# Mutating an antibody against methylated-DNA--protein-cysteine methyltransferase

The target is methylated-DNA--protein-cysteine methyltransferase from core chlorophytes.

Target sequence: MTIDRPPTAYEERVYTMCSAIPKGRVTTYGDMAKALSPPSCARAVGQAMRRNPFAPKVPCHRVVASDLKLGGFKGSWGTETANVKLKRQMLLEEGVEIEGDLIGRHCVVRAGELQRLVAGKK

Starting antibody Fv, with heavy (HC) and light (LC) chains each numbered sequentially: VH: EVQLVESGGGLVQPGGSLRLSCAASGFTLRYYDMSWVRQAPGKGLEWVANIYAIGNDTYYLDSLKGRFTISRDNAKNSLYLQMNSLRAEDTAVYYCAREPTLSKGRSYPWGQGTLVTVSS VL: DIQMTQSPSSLSASVGDRVTITCRASQGIGAVLAWYQQKPGKAPKLLLYAASILQSGVPSRFSGSGSGTDFTLTISSLQPEDFATYYCQQYLSDPFTFGQGTKVEIK

Structure prediction before any mutation:
Amino acid sequence: MTIDRPPTAYEERVYTMCSAIPKGRVTTYGDMAKALSPPSCARAVGQAMRRNPFAPKVPCHRVVASDLKLGGFKGSWGTETANVKLKRQMLLEEGVEIEGDLIGRHCVVRAGELQRLVAGKK
Amino acid sequence: EVQLVESGGGLVQPGGSLRLSCAASGFTLRYYDMSWVRQAPGKGLEWVANIYAIGNDTYYLDSLKGRFTISRDNAKNSLYLQMNSLRAEDTAVYYCAREPTLSKGRSYPWGQGTLVTVSS
Amino acid sequence: DIQMTQSPSSLSASVGDRVTITCRASQGIGAVLAWYQQKPGKAPKLLLYAASILQSGVPSRFSGSGSGTDFTLTISSLQPEDFATYYCQQYLSDPFTFGQGTKVEIK
């Protein structure tokens, strides 16, 4: 699988939604899936994020698992360990609160708010 | 083969306008973040403006806002830089480039550049 | 805006030398940094992105390291074709600023 291919229509919808996540905030794969029209599932959103060719402009580092723990990136970027370190650094620079590997709940954008942000981004 | 070819440079008087073009071949421009970067004679590189593939957001060096406009025409597979109210300090070679991301397996080519000279 | 400061501004070295060029960001940029080579009269060419990932077709004597604010480009054994000016660029935050450049001259 080559990373240098046009995104699918689905992937563009995911990336458009991802681009609406504000600096200093995060969302979950599940919340993104719920916010898509039509709705999707967290696993499909995760696959799209792993294939993201526009990082960090499409800020896949702002998408975390439902347990709000900072996990690694998998996909086209370097090793998983290096990706976790980069993700942590980027989130901290953006003002996201992280204690150990846990993301602060007040930083989280839920599906409803995410839908409103996407609509306002036009 | 991926290529970018700039055109539209030339000699222009202060206060004048030019439109630079960048023709892309070997890839579909619409799916890539693109930028203009300039280099004054004997000087370093200066980022000018970009346009994102997702959402078509555009950003500019602050000193150029209101004078320069980046755009693209997906049907012609071309990127543009409209330059208005040109000043002597805008004299430079202007490069069209595919902007880097964090993704492996992509290339980030530059064009050969087009010279803009602003002289009274 | 994020300022990028390169060091040194110029250097002279012999074929076979190890050459190190540094780049410092005015604030943390993670690893979102690129290195470019530019030969006289030519367009810049990307060497490394994501601080340490070698662009396809670039010789393995080039390597990069660093994260946060401090970054290095290393040429492990300088070759005659490495005579050029080198630039770092942060691409985390618009505007995507460049360092002022480092000119490498071969003795």

All structures and binding changes here are computed by a model of the interface, not measured.

## Design 1

HC D33 forms a salt bridge with target K57, while HC T101 rests against target P53 and F54 and hydrogen-bonds to the P53 backbone. What follows from changing HC D to Y at position 33 and T to R at position 101?

Prediction: This is expected to be a much weaker binder than the starting design. The model cannot place it reliably. Either larger side chain may crowd the target loop, and neither is kept.

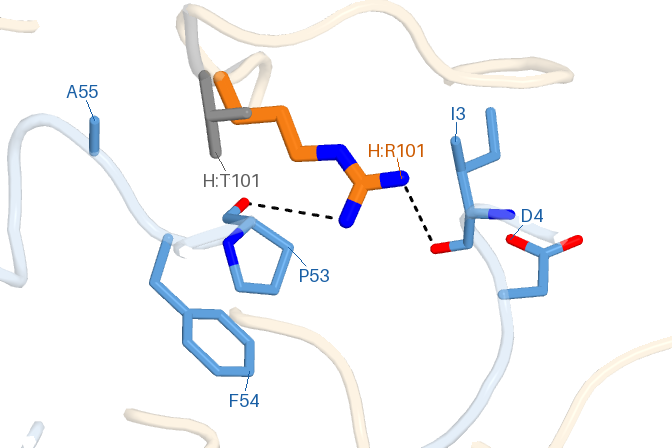
HC T to R at position 101 near target P53, F54 and A55, with the old side chain gray, the new one orange and target residues blue. Here and below, any dashes link polar atoms that lie close in one sampled model; the text follows the consensus of the predictions, so the two can differ.

## Design 2

HC I54, in CDR-H2, nestles among target Y15, T16, F54 and V58. How does I to R at position 54 affect binding?

Prediction: Predicted affinity decreases sharply, so isoleucine stays. Arginine forms a salt bridge with target E12 and hydrogen bonds with T16 and S19, but HC R30 loses its own bridge to E12 and HC A53 leaves target F54. This largely hydrophobic patch probably suits isoleucine's compact shape better.

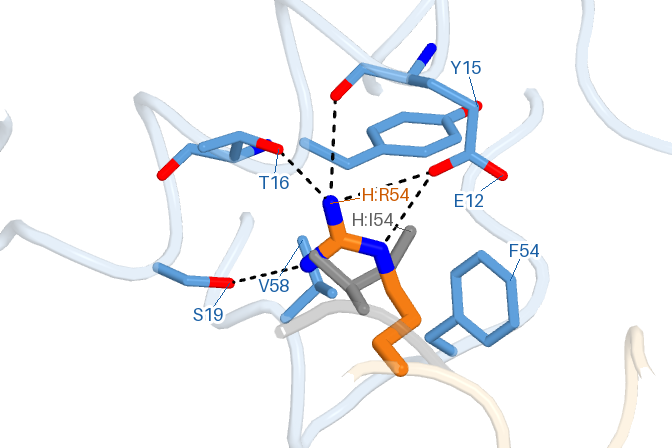
HC I to R at position 54, with target E12, Y15, T16, S19, F54 and V58.

## Design 3

In CDR-H3, HC E99 pairs with target K57, and HC T101 lies against target P53 and F54. What happens with E to Y at position 99 and T to L at position 101?

Prediction: The pair is predicted to impair binding severely and is dropped. No dependable bound structure emerges. Leucine cannot make threonine's hydrogen bond and tyrosine may be too bulky, but their effects cannot be separated.

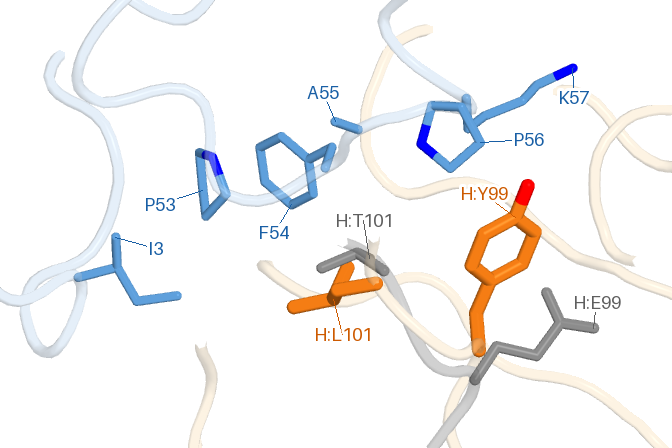
HC E to Y at position 99 and T to L at position 101, near target P53, F54 and K57.

## Design 4

LC G30, in CDR-L1, only grazes target L86 and Q89 on a helix. What does G to S at position 30 do?

Prediction: Predicted affinity increases, making this the best design so far. Serine contacts target Q89 and hydrogen-bonds to E93 through both backbone and side chain. A small hydroxyl-bearing residue seems well matched to that carboxylate.

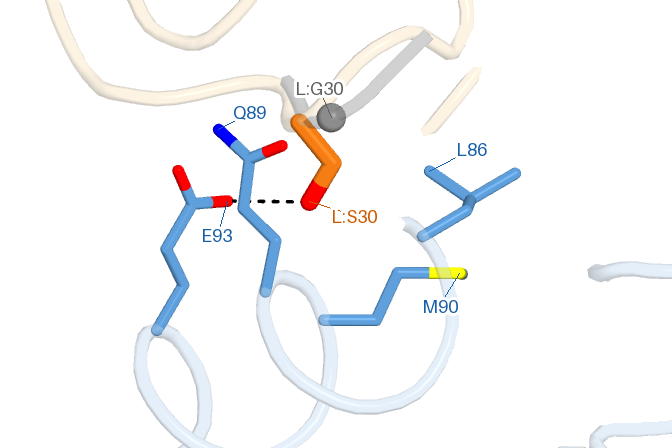
LC G to S at position 30, beside target L86, Q89, M90 and E93.

## Design 5

HC L102 touches target A55, P56, W77 and L86, with a backbone hydrogen bond to A55. LC S30 bonds to target E93. How do HC L to W at position 102 and LC S to Y at position 30 fare together?

Prediction: A far weaker binder is expected, and both mutations are discarded. Tryptophan keeps leucine's partners, while tyrosine lies against target M90 and E93 without serine's hydrogen bonds. HC D33 and T101 also lose some packing, so either large ring may be displacing the interface.

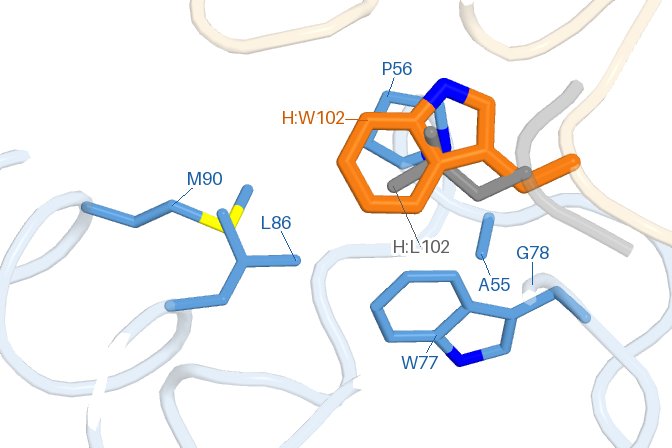
HC L to W at position 102, among target A55, P56, W77 and L86.

## Design 6

HC A53 and HC T101 both touch target F54, and the threonine also bonds to the backbone of target P53. What is the effect of A to L at position 53 with T to I at position 101?

Prediction: Predicted affinity falls steeply, and neither mutation is retained. The binding arrangement is too uncertain to read. Isoleucine branches like threonine but lacks its hydroxyl, which may matter, although leucine could equally be crowding target F54.

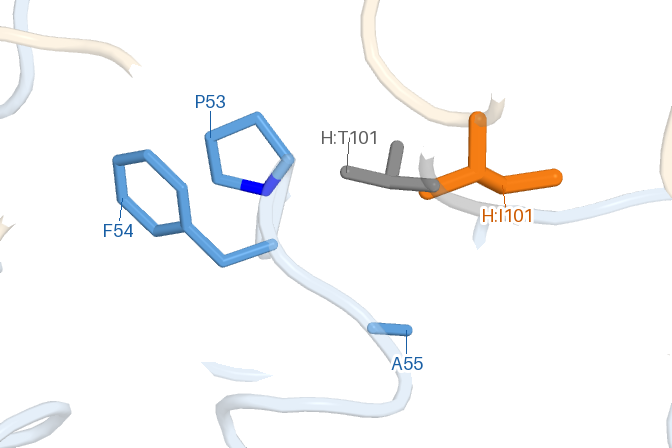
HC T to I at position 101, overlaid on the earlier design's pose near target P53, F54 and A55.

## Design 7

HC G55 and T58, in CDR-H2, have no stable contact with the target. What comes of G to L at position 55 and T to I at position 58?

Prediction: The mutations are predicted to improve binding, and both enter the best design so far. Leucine reaches target T16, while isoleucine makes no lasting contact. Target K57 switches its salt bridges from HC D33 and E99 to HC D57. The added packing or this rearrangement may help, but neither mutation can be credited alone.

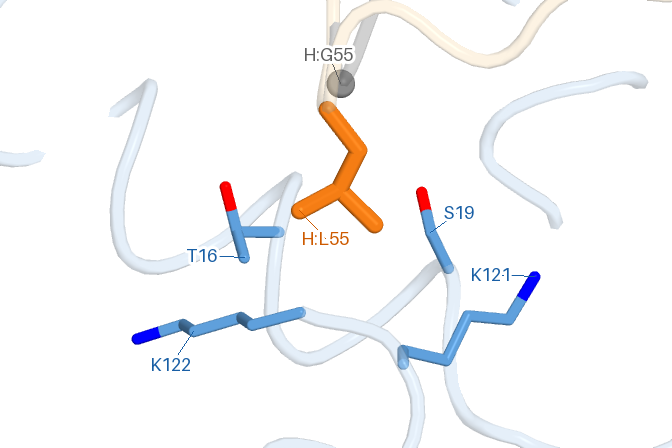
HC G to L at position 55, near target T16, S19 and K121.

## Design 8

HC E99 now has no steady partner on the target. How does E to I at position 99 change things?

Prediction: This is expected to be a stronger binder and becomes the best design so far. Isoleucine does not engage the target either. HC R98 gains a salt bridge with target D4, and HC D57 packs less against target K57. Removing an unpaired charge may settle CDR-H3, though the contacts do not establish the cause.

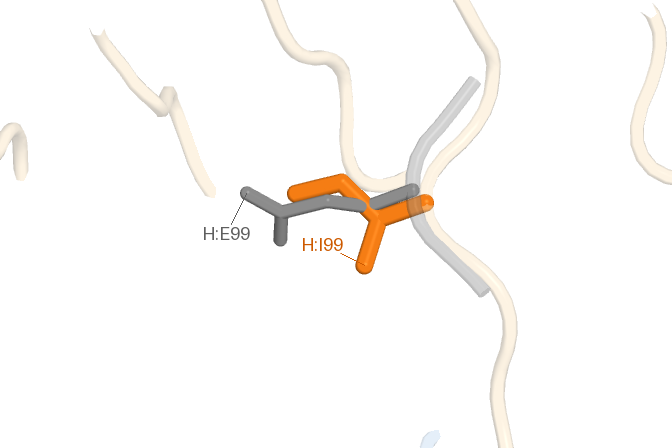
HC E to I at position 99, with no target residue close enough to draw.

## Design 9

LC I29 brushes target E93, and LC I53, in CDR-L2, has no regular target contact. What results from I to L at position 29 and I to P at position 53?

Prediction: Predicted affinity is essentially unchanged, so neither is adopted. LC S30 gains contact with target M90, but both mutated residues remain peripheral, which probably explains the tolerance.

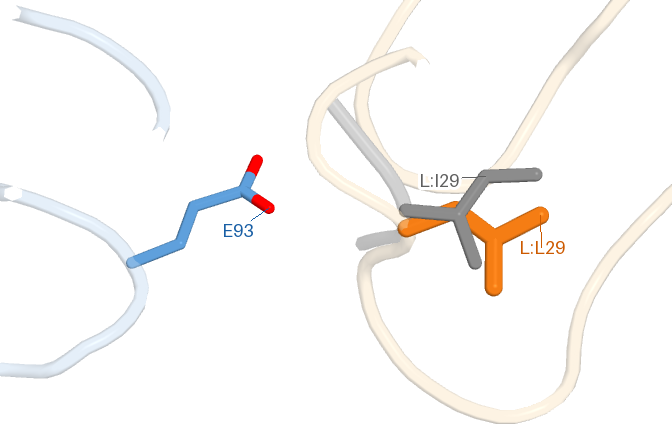
LC I to L at position 29, near target E93.

## Design 10

LC S30 makes two hydrogen bonds to target E93. What does S to K at position 30 do to binding?

Prediction: Lysine is predicted to impair binding, so serine remains. It forms a salt bridge with E93 and touches target M90, but serine's bonds disappear, as does one between HC Y59 and target K57. Short-range hydrogen bonding seems to suit this spot better than a long, flexible charged side chain.

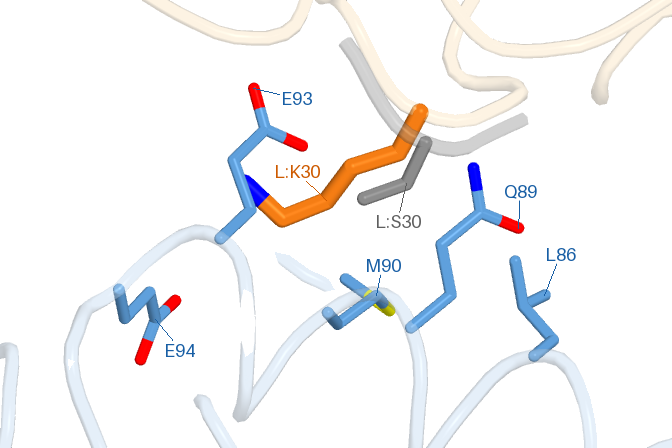
LC S to K at position 30, beside target Q89, M90, E93 and E94.

## Design 11

HC D33, in CDR-H1, now only skims target F54 and K57. What happens with D to N at position 33?

Prediction: Binding is expected to stay about the same, and aspartate is retained. Asparagine makes the same faint contacts, so the charge appears dispensable here. The bridge from HC R98 to target D4 also vanishes, suggesting that it alone does not explain Design 8.

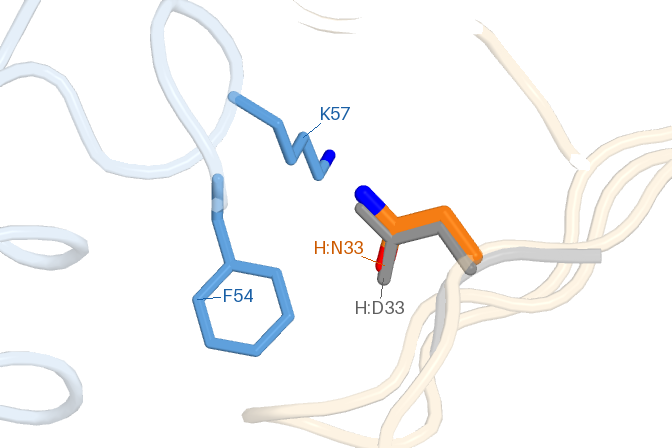
HC D to N at position 33, near target F54 and K57.

## Design 12

HC D57 forms a salt bridge with target K57. How does D to E at position 57 fare?

Prediction: Predicted affinity holds steady, and the mutation is not carried forward. The longer glutamate reaches both target K57 and K121, while HC R98 loses target D4. Either acid seems adequate beside these lysines.

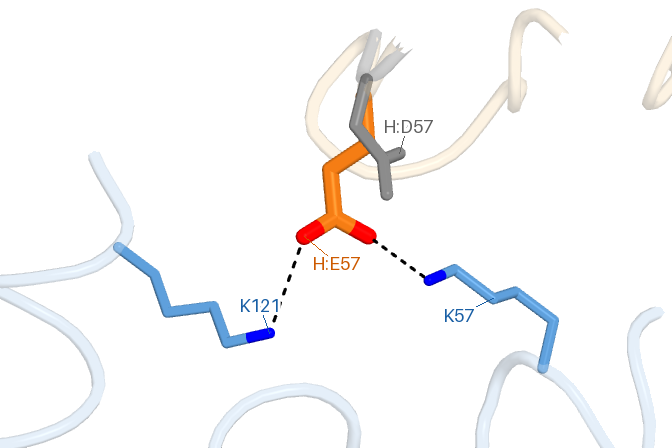
HC D to E at position 57, with target K57 and K121.

## Design 13

HC Y52 leans against target K57. What is the effect of Y to F at position 52?

Prediction: The model expects no appreciable change in binding, so tyrosine stays. Phenylalanine keeps the contact, and HC D57 adds packing against the same lysine. The hydroxyl apparently contributes little.

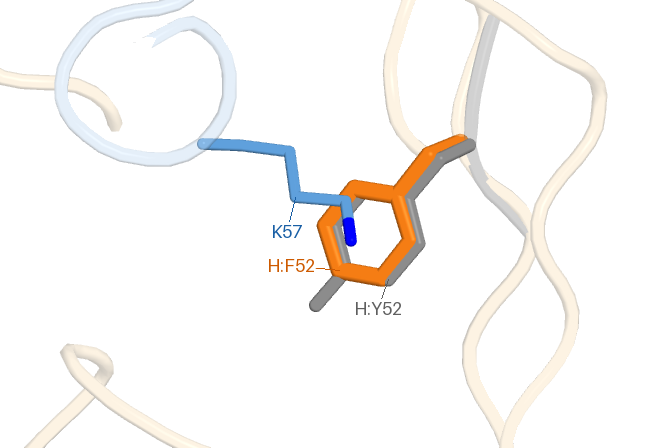
HC Y to F at position 52, against target K57.

## Design 14

HC S103, in CDR-H3, hydrogen-bonds to the backbone of target N52. What follows from S to Q at position 103?

Prediction: A binder of similar strength is expected, and serine is kept. Glutamine gives up the hydrogen bond but rests on target P53, perhaps an even trade.

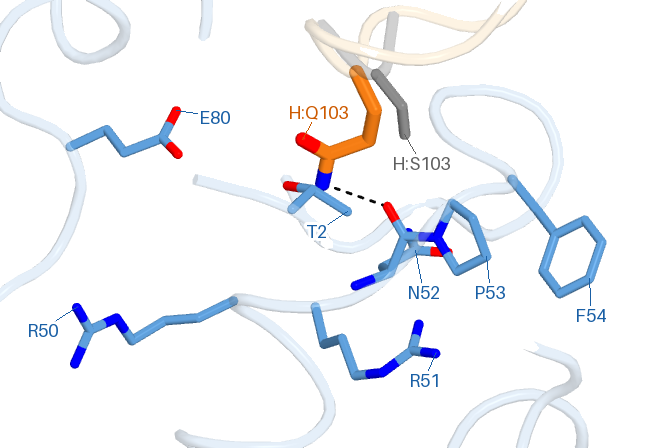
HC S to Q at position 103, near target N52, P53 and F54.

## Design 15

HC I54 sits among target Y15, T16, F54 and V58, and LC V32 touches target P56. What comes of HC I to L at position 54 with LC V to L at position 32?

Prediction: Predicted affinity decreases, and both mutations are left out. LC L32 still touches P56, and HC L102 gains target L86. HC L54, however, contacts only target E12 and Y15. Losing T16, F54 and V58 suggests that isoleucine's shape matters, though the LC mutation may contribute.

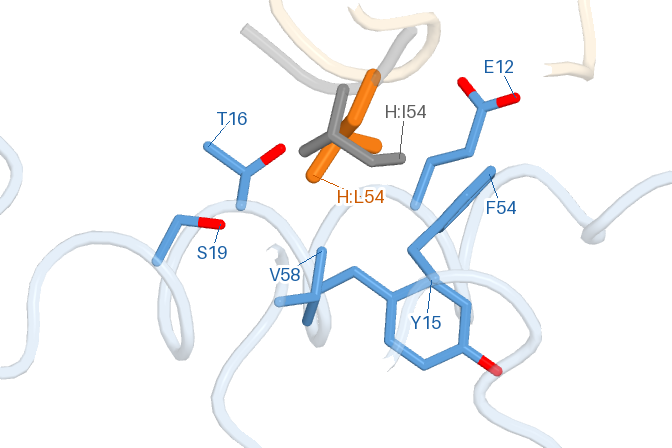
HC I to L at position 54, with target E12, Y15, T16, F54 and V58.

## The best design overall

Design 8 is expected to be a much stronger binder than the start, with a confidently modelled interface. It carries LC G to S at position 30, and HC G to L at position 55, T to I at position 58 and E to I at position 99.

Final sequence: VH: EVQLVESGGGLVQPGGSLRLSCAASGFTLRYYDMSWVRQAPGKGLEWVANIYAILNDIYYLDSLKGRFTISRDNAKNSLYLQMNSLRAEDTAVYYCARIPTLSKGRSYPWGQGTLVTVSS VL: DIQMTQSPSSLSASVGDRVTITCRASQGISAVLAWYQQKPGKAPKLLLYAASILQSGVPSRFSGSGSGTDFTLTISSLQPEDFATYYCQQYLSDPFTFGQGTKVEIK

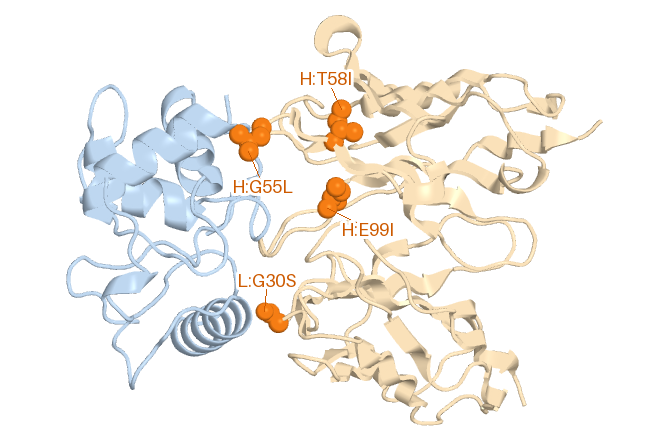
The final complex, with the target pale blue, the binder pale orange and side chains that differ from the start as orange spheres.

## What this target wants

The predictions favor a close fit around the target loop from N52 to V58. HC I54 supplies a branched hydrophobic side chain to target Y15, T16, F54 and V58. HC T101 offers a small hydroxyl to the target P53 backbone, and HC L102 covers target A55, P56, W77 and M90. Target K57 is met by an aromatic ring at HC 52 and an acid at HC 57.

At the edges, HC Y31 covers target P6 and P7, while HC Y32 and R106 hold target D4. Target E93 is best served by serine at LC 30 among the residues tried. Away from direct contact, isoleucine is favored over an unpaired glutamate at HC 99.

The predictions argue against long, positively charged residues at HC 54 or LC 30, even when they add a salt bridge. Enlarging residues along the central loop also calls for caution. Every design replacing HC T101 or L102 is predicted to bind far more weakly, although each carries a second mutation.